User: The target is a DUF5085 domain-containing protein from Sporosarcina.

Target sequence: MEIDIRSLQFDNCLRYETRQKKEDWLIPFNKLEDFIVSQDIYKDGPIFFSVNSNQEDDYTYYLPINAPVQLPEETEFSFQDSFKLEKALFLRQAVGVMDVNVAVQKLKDYAEFNEIELEDTYFFVVHELYNDYIIDLFCPILEAGGKE

Starting minibinder: NAIESRAKLLAILKEMVDNSEIAQRHVKLEGAAQLIQYNIRKGLEKGMTEKKYNKAAKKYDKVMKKMEELRKEFPKLYGRADKAYEQYQKDLQ

In silico complex, binder last:
Amino acid sequence: MEIDIRSLQFDNCLRYETRQKKEDWLIPFNKLEDFIVSQDIYKDGPIFFSVNSNQEDDYTYYLPINAPVQLPEETEFSFQDSFKLEKALFLRQAVGVMDVNVAVQKLKDYAEFNEIELEDTYFFVVHELYNDYIIDLFCPILEAGGKE
Amino acid sequence: NAIESRAKLLAILKEMVDNSEIAQRHVKLEGAAQLIQYNIRKGLEKGMTEKKYNKAAKKYDKVMKKMEELRKEFPKLYGRADKAYEQYQKDLQ
């Protein structure tokens, strides 16, 4: 039971949009973590990021925090009071066990076989434990009843 | 070898993340600990008073006690992870 349907929800997210190479995916983590420390706030959930399959260099990072924050003017961060995916395909993987591209393709193949329409944005939830990473891949399902 | 020991560790970490209570509690406690450690480091650089240091140290001890409580609630998983991590670190040397 590797692929499943799940929701994803967080409150009080710092948000950071950037253009970068795929191999640099960990670099923004330091930026976000340094910022929250400077603001005397702390993590309330794992960092996660999204990539749009049509714009593969465009990354959006989210860091759940313990409370709303007022941001300095001209900061590179924004604040989002809630984040929610109601319904998404889900696949859990370990970094270095399965290629991210293979994981994405598994979700696409599963969706095609089951006649599920997916949005074009993929979310990666990063769990850091014992100096290593477990990554949860989510792809939102297009509402079948969402027509006009 | 290090490849095999890392694979064993990663399998156990997957089990931990599968338990959403562990994942949620662990990340919150680590975040709190990291913030307190940073504040102590910055305070020491600026001549932090003994009173401020002791207050921060007490907060850190409370967080670490809660982490110990989490470990005691899931002793088999944390025990296996600790062993696998130690073996992996050994194999890296």

All structures and binding changes here are computed predictions, not lab measurements.

True or false: Arg71Leu, which replaces a binder arginine hydrogen-bonded to target Tyr130, strengthens binding.

Reply: False; predicted binding gets weaker. Leu71 makes no steady target contact, and losing the hydrogen bond is a likely cause. The starting design remains the baseline.

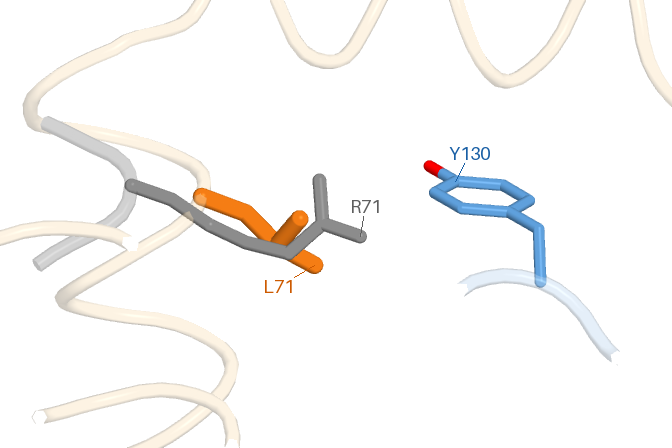
Arg71Leu beside target Tyr130, with the old side chain gray, the new one orange and target residues blue. In every panel, a dashed line is a polar contact in that particular model; only those that persist from model to model count as bonds in the text.

User: What happens to binding if we go with Leu35Phe/Asp82Glu? Leu35 rests against target Asp40 and Tyr42, while Asp82 touches and hydrogen-bonds to target Tyr130.

Reply: The prediction is roughly unchanged, so the baseline stays. Phe35 keeps both neighbors, and Glu82 still touches Tyr130 without the hydrogen bond. These larger side chains seem tolerated.

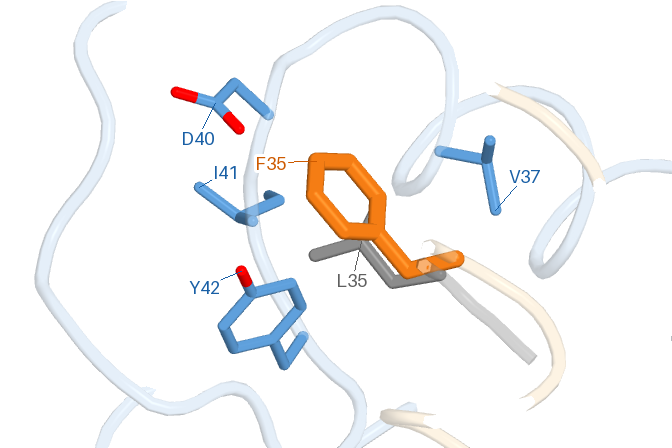
Leu35Phe near target Val37, Asp40, Ile41 and Tyr42.

User: Leu10 lies against target Ala94 and Asp132, and Tyr38 against target Val37. I'm curious whether Leu10Trp/Tyr38Asp holds the target more firmly than the baseline does.

Reply: No, less firmly in the model. Trp10 adds contact with target Val95 and a hydrogen bond to Asp132, but Asp38 hardly reaches Val37. The tryptophan may be too bulky, or the aspartate unsuited to a nonpolar neighbor.

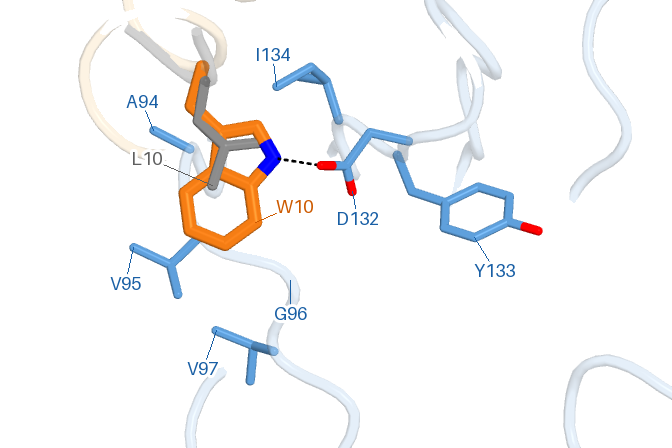
Leu10Trp near target Ala94, Val95 and Asp132.

User: Would Lys28Gly/Tyr38Ile change binding? Besides replacing that tyrosine beside Val37, it removes a salt bridge to target Asp44.

Reply: Essentially no change is predicted, and the mutant isn't kept. Gly28 only grazes target Lys43 and Gly45, and Ile38 has no steady contact. Binder Leu35 trades Tyr42 for target Glu33, and binder Lys59 pairs with Asp40, which may compensate.

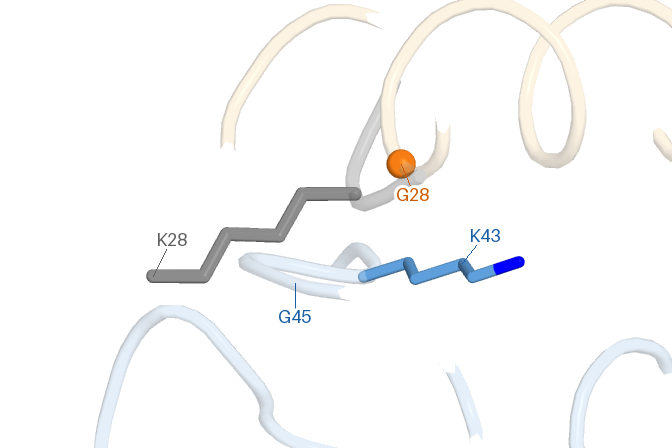
Lys28Gly near target Lys43 and Gly45, with the old binder overlaid on the new pose.

User: Is the Lys14Gln/Met67Lys mutant worse at binding than the baseline? Lys14 touches target Ala94; Met67 has no stable target partner.

Reply: No, it is predicted to be equivalent, so the baseline stands. Gln14 leans on target Ile134, Lys67 finds no partner, and binder Asn39 gains a hydrogen bond to Asp40. The charge at 14 appears dispensable.

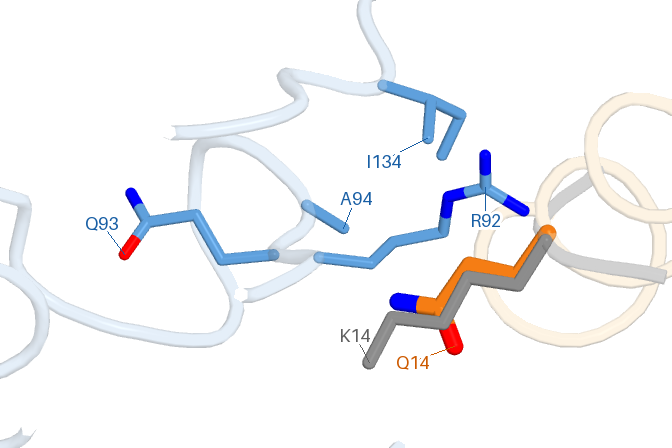
Lys14Gln near target Arg92, Ala94 and Ile134.

User: Does Arg6Lys/Leu35Tyr sacrifice binding strength? Binder Arg6 forms a salt bridge with target Asp132, and Leu35 sits against Asp40 and Tyr42.

Reply: No, modelled strength is preserved, and the baseline stays. Lys6 maintains the bridge, suggesting either positive side chain serves. Tyr35 touches Val37 and hydrogen-bonds to Asp40, while binder Leu9 loses contact with Tyr130.

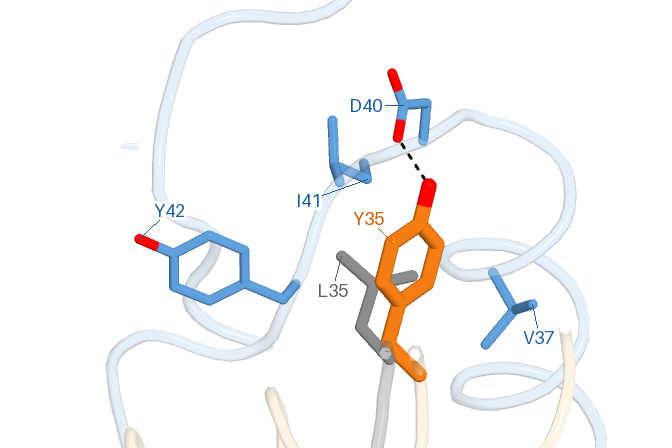
Leu35Tyr near target Val37, Asp40 and Tyr42.

User: True or false: Ala23Ile/Gln24Thr strengthens binding. On the second helix, Ala23 just brushes target His127, and Gln24 has no lasting target contact.

Reply: True, predicted binding improves, making this the new baseline. Ile23 nestles against target His127 and Leu129, although binder Lys28 stops lying against Asp44. Thr24 makes no steady contact, so added nonpolar packing at 23 is the likelier explanation, though neither mutation appears alone.

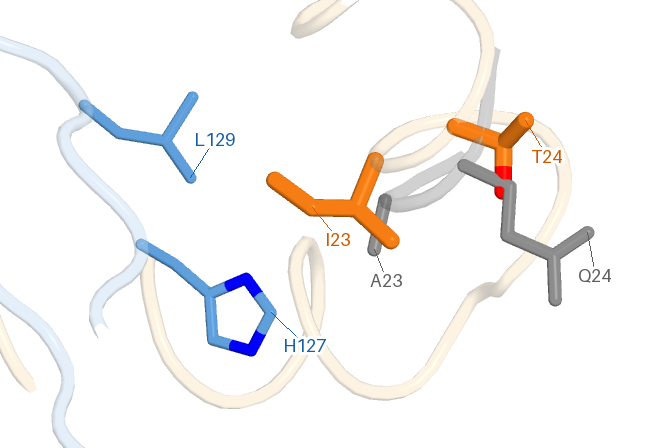
Ala23Ile/Gln24Thr near target His127 and Leu129.

User: What happens with Leu10Tyr/Leu35Ile? Leu10 touches target Ala94 and Asp132, and Leu35 now touches target Val37 and Tyr42.

Reply: Predicted binding gets weaker. Tyr10 hydrogen-bonds to Ala94's backbone and reaches Ile134, while Ile35 adds target Ile36. However, binder Leu9 loses Tyr130 and binder Lys14 loses Ile134. A ring at 10 may displace the first helix, though isoleucine's branched shape could also matter.

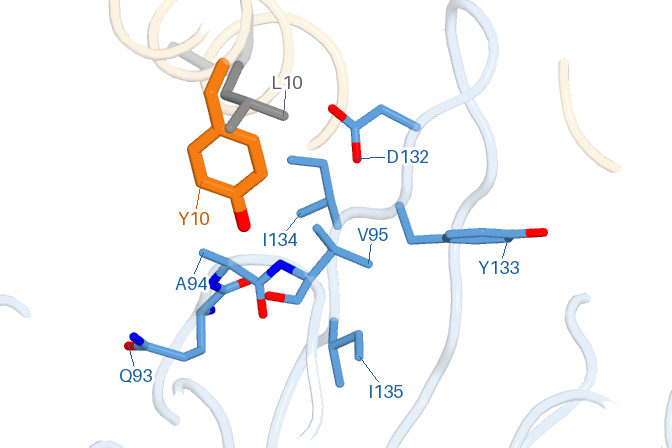
Leu10Tyr near target Ala94, Asp132 and Ile134.

User: Arg71 now only skims target Tyr130, while Asp82 still hydrogen-bonds to it. I'd like to know whether Arg71Ser/Asp82Glu grips more firmly than the baseline.

Reply: No, the modelled grip is looser. Glu82 retains the hydrogen bond, and Ser71 has no steady contact. Since Glu82 appeared in a neutral mutant earlier, losing the arginine is the likelier cause, though its faint contact hardly explains why.

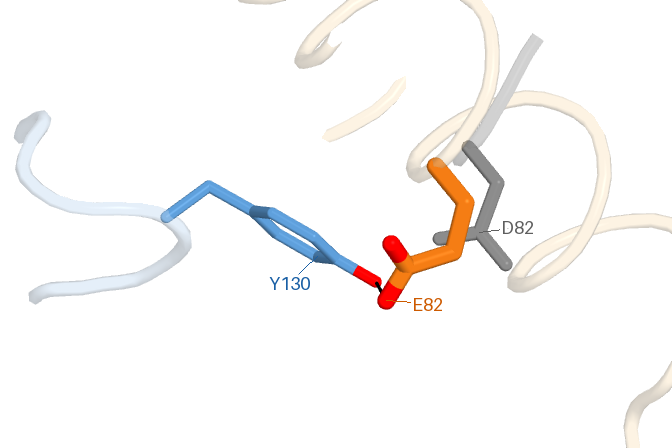
Asp82Glu beside target Tyr130.

User: Would Val17Ala/Val27Ala bind any differently? Val17 sits against target Arg92, His127 and Ile134, and Val27 against target Lys43 and Gly45.

Reply: Yes, more weakly, by the prediction. Ala17 loses His127 despite a backbone hydrogen bond to Arg92, and Ala27 scarcely reaches target Pro46. The smaller side chains probably leave gaps, though their separate effects are unknown.

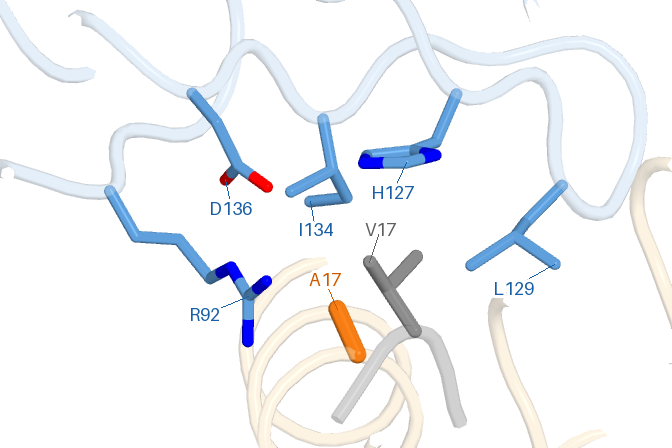
Val17Ala near target Arg92, His127 and Ile134.

User: Is Ala32Gln worse than the baseline? Ala32, on the second helix, makes no steady target contact.

Reply: No, it is predicted to be better and becomes the baseline. Gln32 lies against target Tyr42 and hydrogen-bonds to it, while binder Glu30 gains a salt bridge to Lys43. Glutamine's length and polar tip probably let it engage a tyrosine beyond alanine's reach.

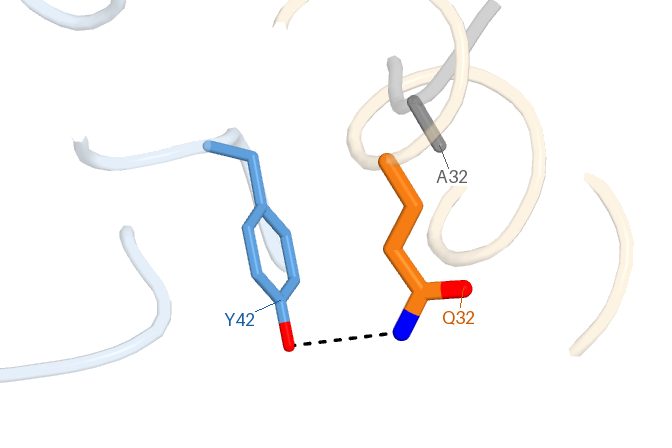
Ala32Gln beside target Tyr42.

User: Does Leu35Val/Ala81Arg sacrifice strength? Leu35 contacts target Val37, Asp40 and Tyr42, and Ala81, on the fourth helix, contacts target Tyr130.

Reply: Yes, predicted strength drops sharply. The model can't place this mutant reliably, so its contacts are unknown. Arginine might crowd Tyr130, or valine might be too short to fill leucine's space.

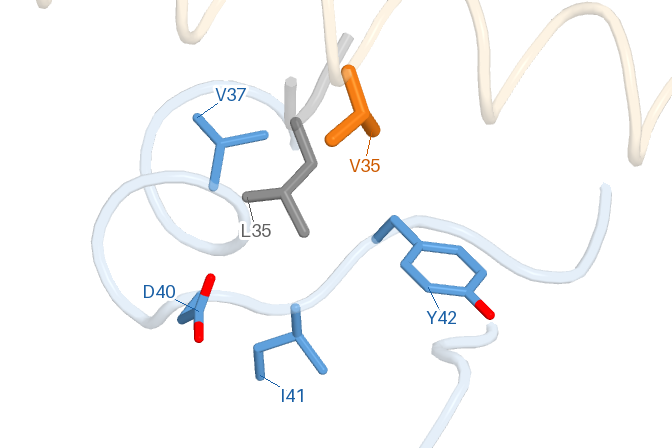
Leu35Val near target Val37, Asp40 and Tyr42, with the mutant overlaid on the baseline's pose.

User: True or false: Lys14Ala/Asp18Glu strengthens binding. Lys14 touches target Ala94 and Ile134, and Asp18 forms a salt bridge with target Arg92.

Reply: True, binding is expected to improve, and this becomes the baseline. Glu18 bridges to both Arg92 and the target's own Arg6. Ala14 makes only faint contacts, and binder Leu10 gains target Val95. Glutamate's extra reach plausibly helps, but so might removing a lysine near those arginines.

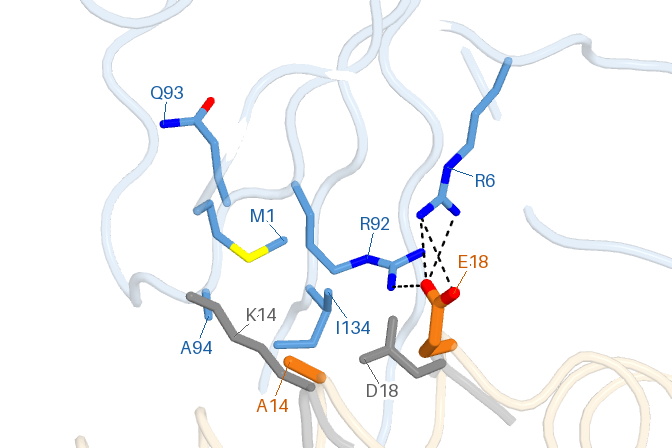
Lys14Ala/Asp18Glu near target Arg6, Arg92, Ala94 and Ile134.

User: What does Arg71Leu/Tyr85Trp do? Arg71 grazes target Tyr130, while Tyr85 rests on it and hydrogen-bonds to target Asn131.

Reply: Computed binding weakens. Leu71 again has no steady contact, and Trp85 keeps Tyr130 but loses the Asn131 bond. Arg71Leu alone lowered the prediction earlier, so the tryptophan's share is unclear.

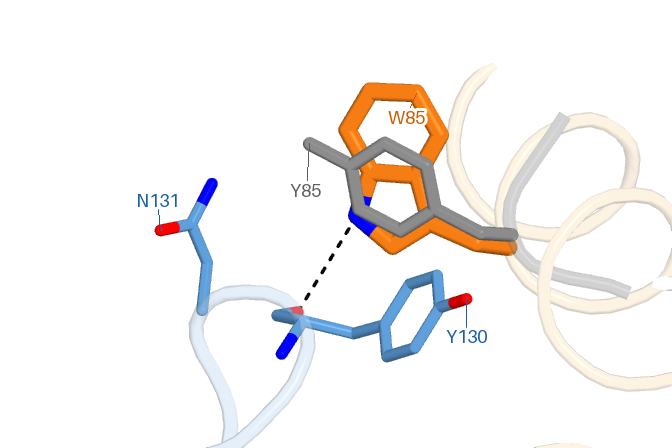
Tyr85Trp near target Tyr130 and Asn131.

User: I wonder whether Asn39Gln/Lys65Ala binds more firmly. Asn39 only brushes target Asp40, and Lys65 has no regular target contact.

Reply: No, about as firmly in the model, so it isn't kept. Gln39 still just brushes Asp40 and Ala65 has no partner, suggesting both are peripheral. Binder Asp82 loses its packing against Tyr130 without evident cost.

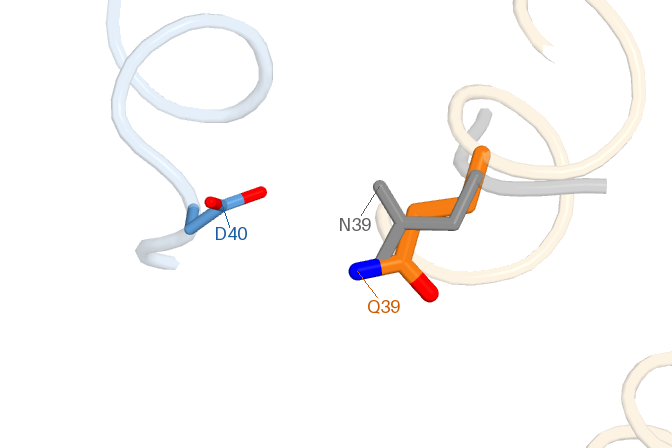
Asn39Gln beside target Asp40.

User: Would Arg6Lys/Glu18Leu bind any differently? Binder Arg6 pairs with target Asp132, and Glu18 with target Arg6 and Arg92.

Reply: Yes, far more weakly in the prediction. Lys6 keeps its salt bridge, but Leu18 merely touches Arg92, and binder Asp82 no longer packs against Tyr130. Lys6 was tolerated before, so losing both salt bridges at 18 is the probable cause.

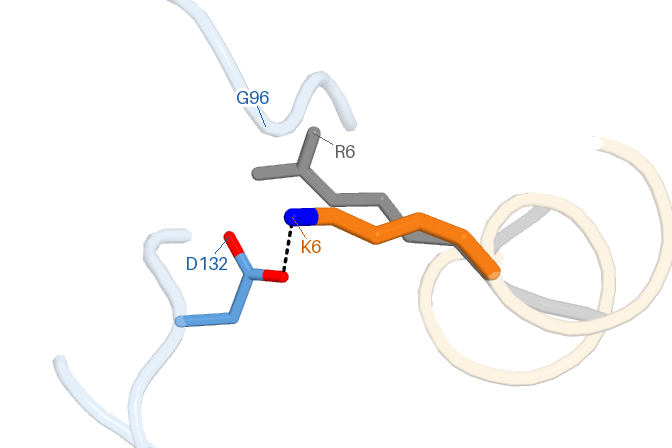
Binder Arg6Lys near target Gly96 and Asp132.

User: Which design is best overall, and what does this target want?

Reply: The best carries Lys14Ala/Asp18Glu/Ala23Ile/Gln24Thr/Ala32Gln, with a confidently modelled interface and far better predicted binding than the start.

Final sequence: NAIESRAKLLAILAEMVENSEIITRHVKLEGQAQLIQYNIRKGLEKGMTEKKYNKAAKKYDKVMKKMEELRKEFPKLYGRADKAYEQYQKDLQ

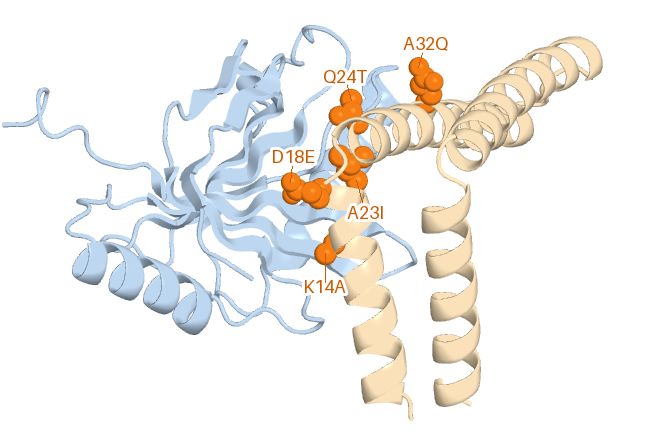
The final complex, with the target pale blue, the binder pale orange and the changed side chains as orange spheres.

The predictions favor nonpolar packing around target Ala94, His127, Leu129 and Ile134, supplied by binder Leu10, Leu13, Val17 and Ile23. They also favor complementary charges: glutamate at 18 for the target's two arginines, and arginine or lysine at 6 for Asp132.

Target Tyr42 suits glutamine at 32, with leucine or an aromatic residue at 35. Target Tyr130 is surrounded by binder Leu9, Leu13, Met16, Ala81, Asp82 and Tyr85, and every mutant replacing nearby Arg71 fares worse.

The predictions favor keeping that arginine and the negative charge at 18. More tentatively, since these mutations come in pairs, they argue against large rings at 10, alanine at 17 and 27, isoleucine or valine at 35, and arginine at 81.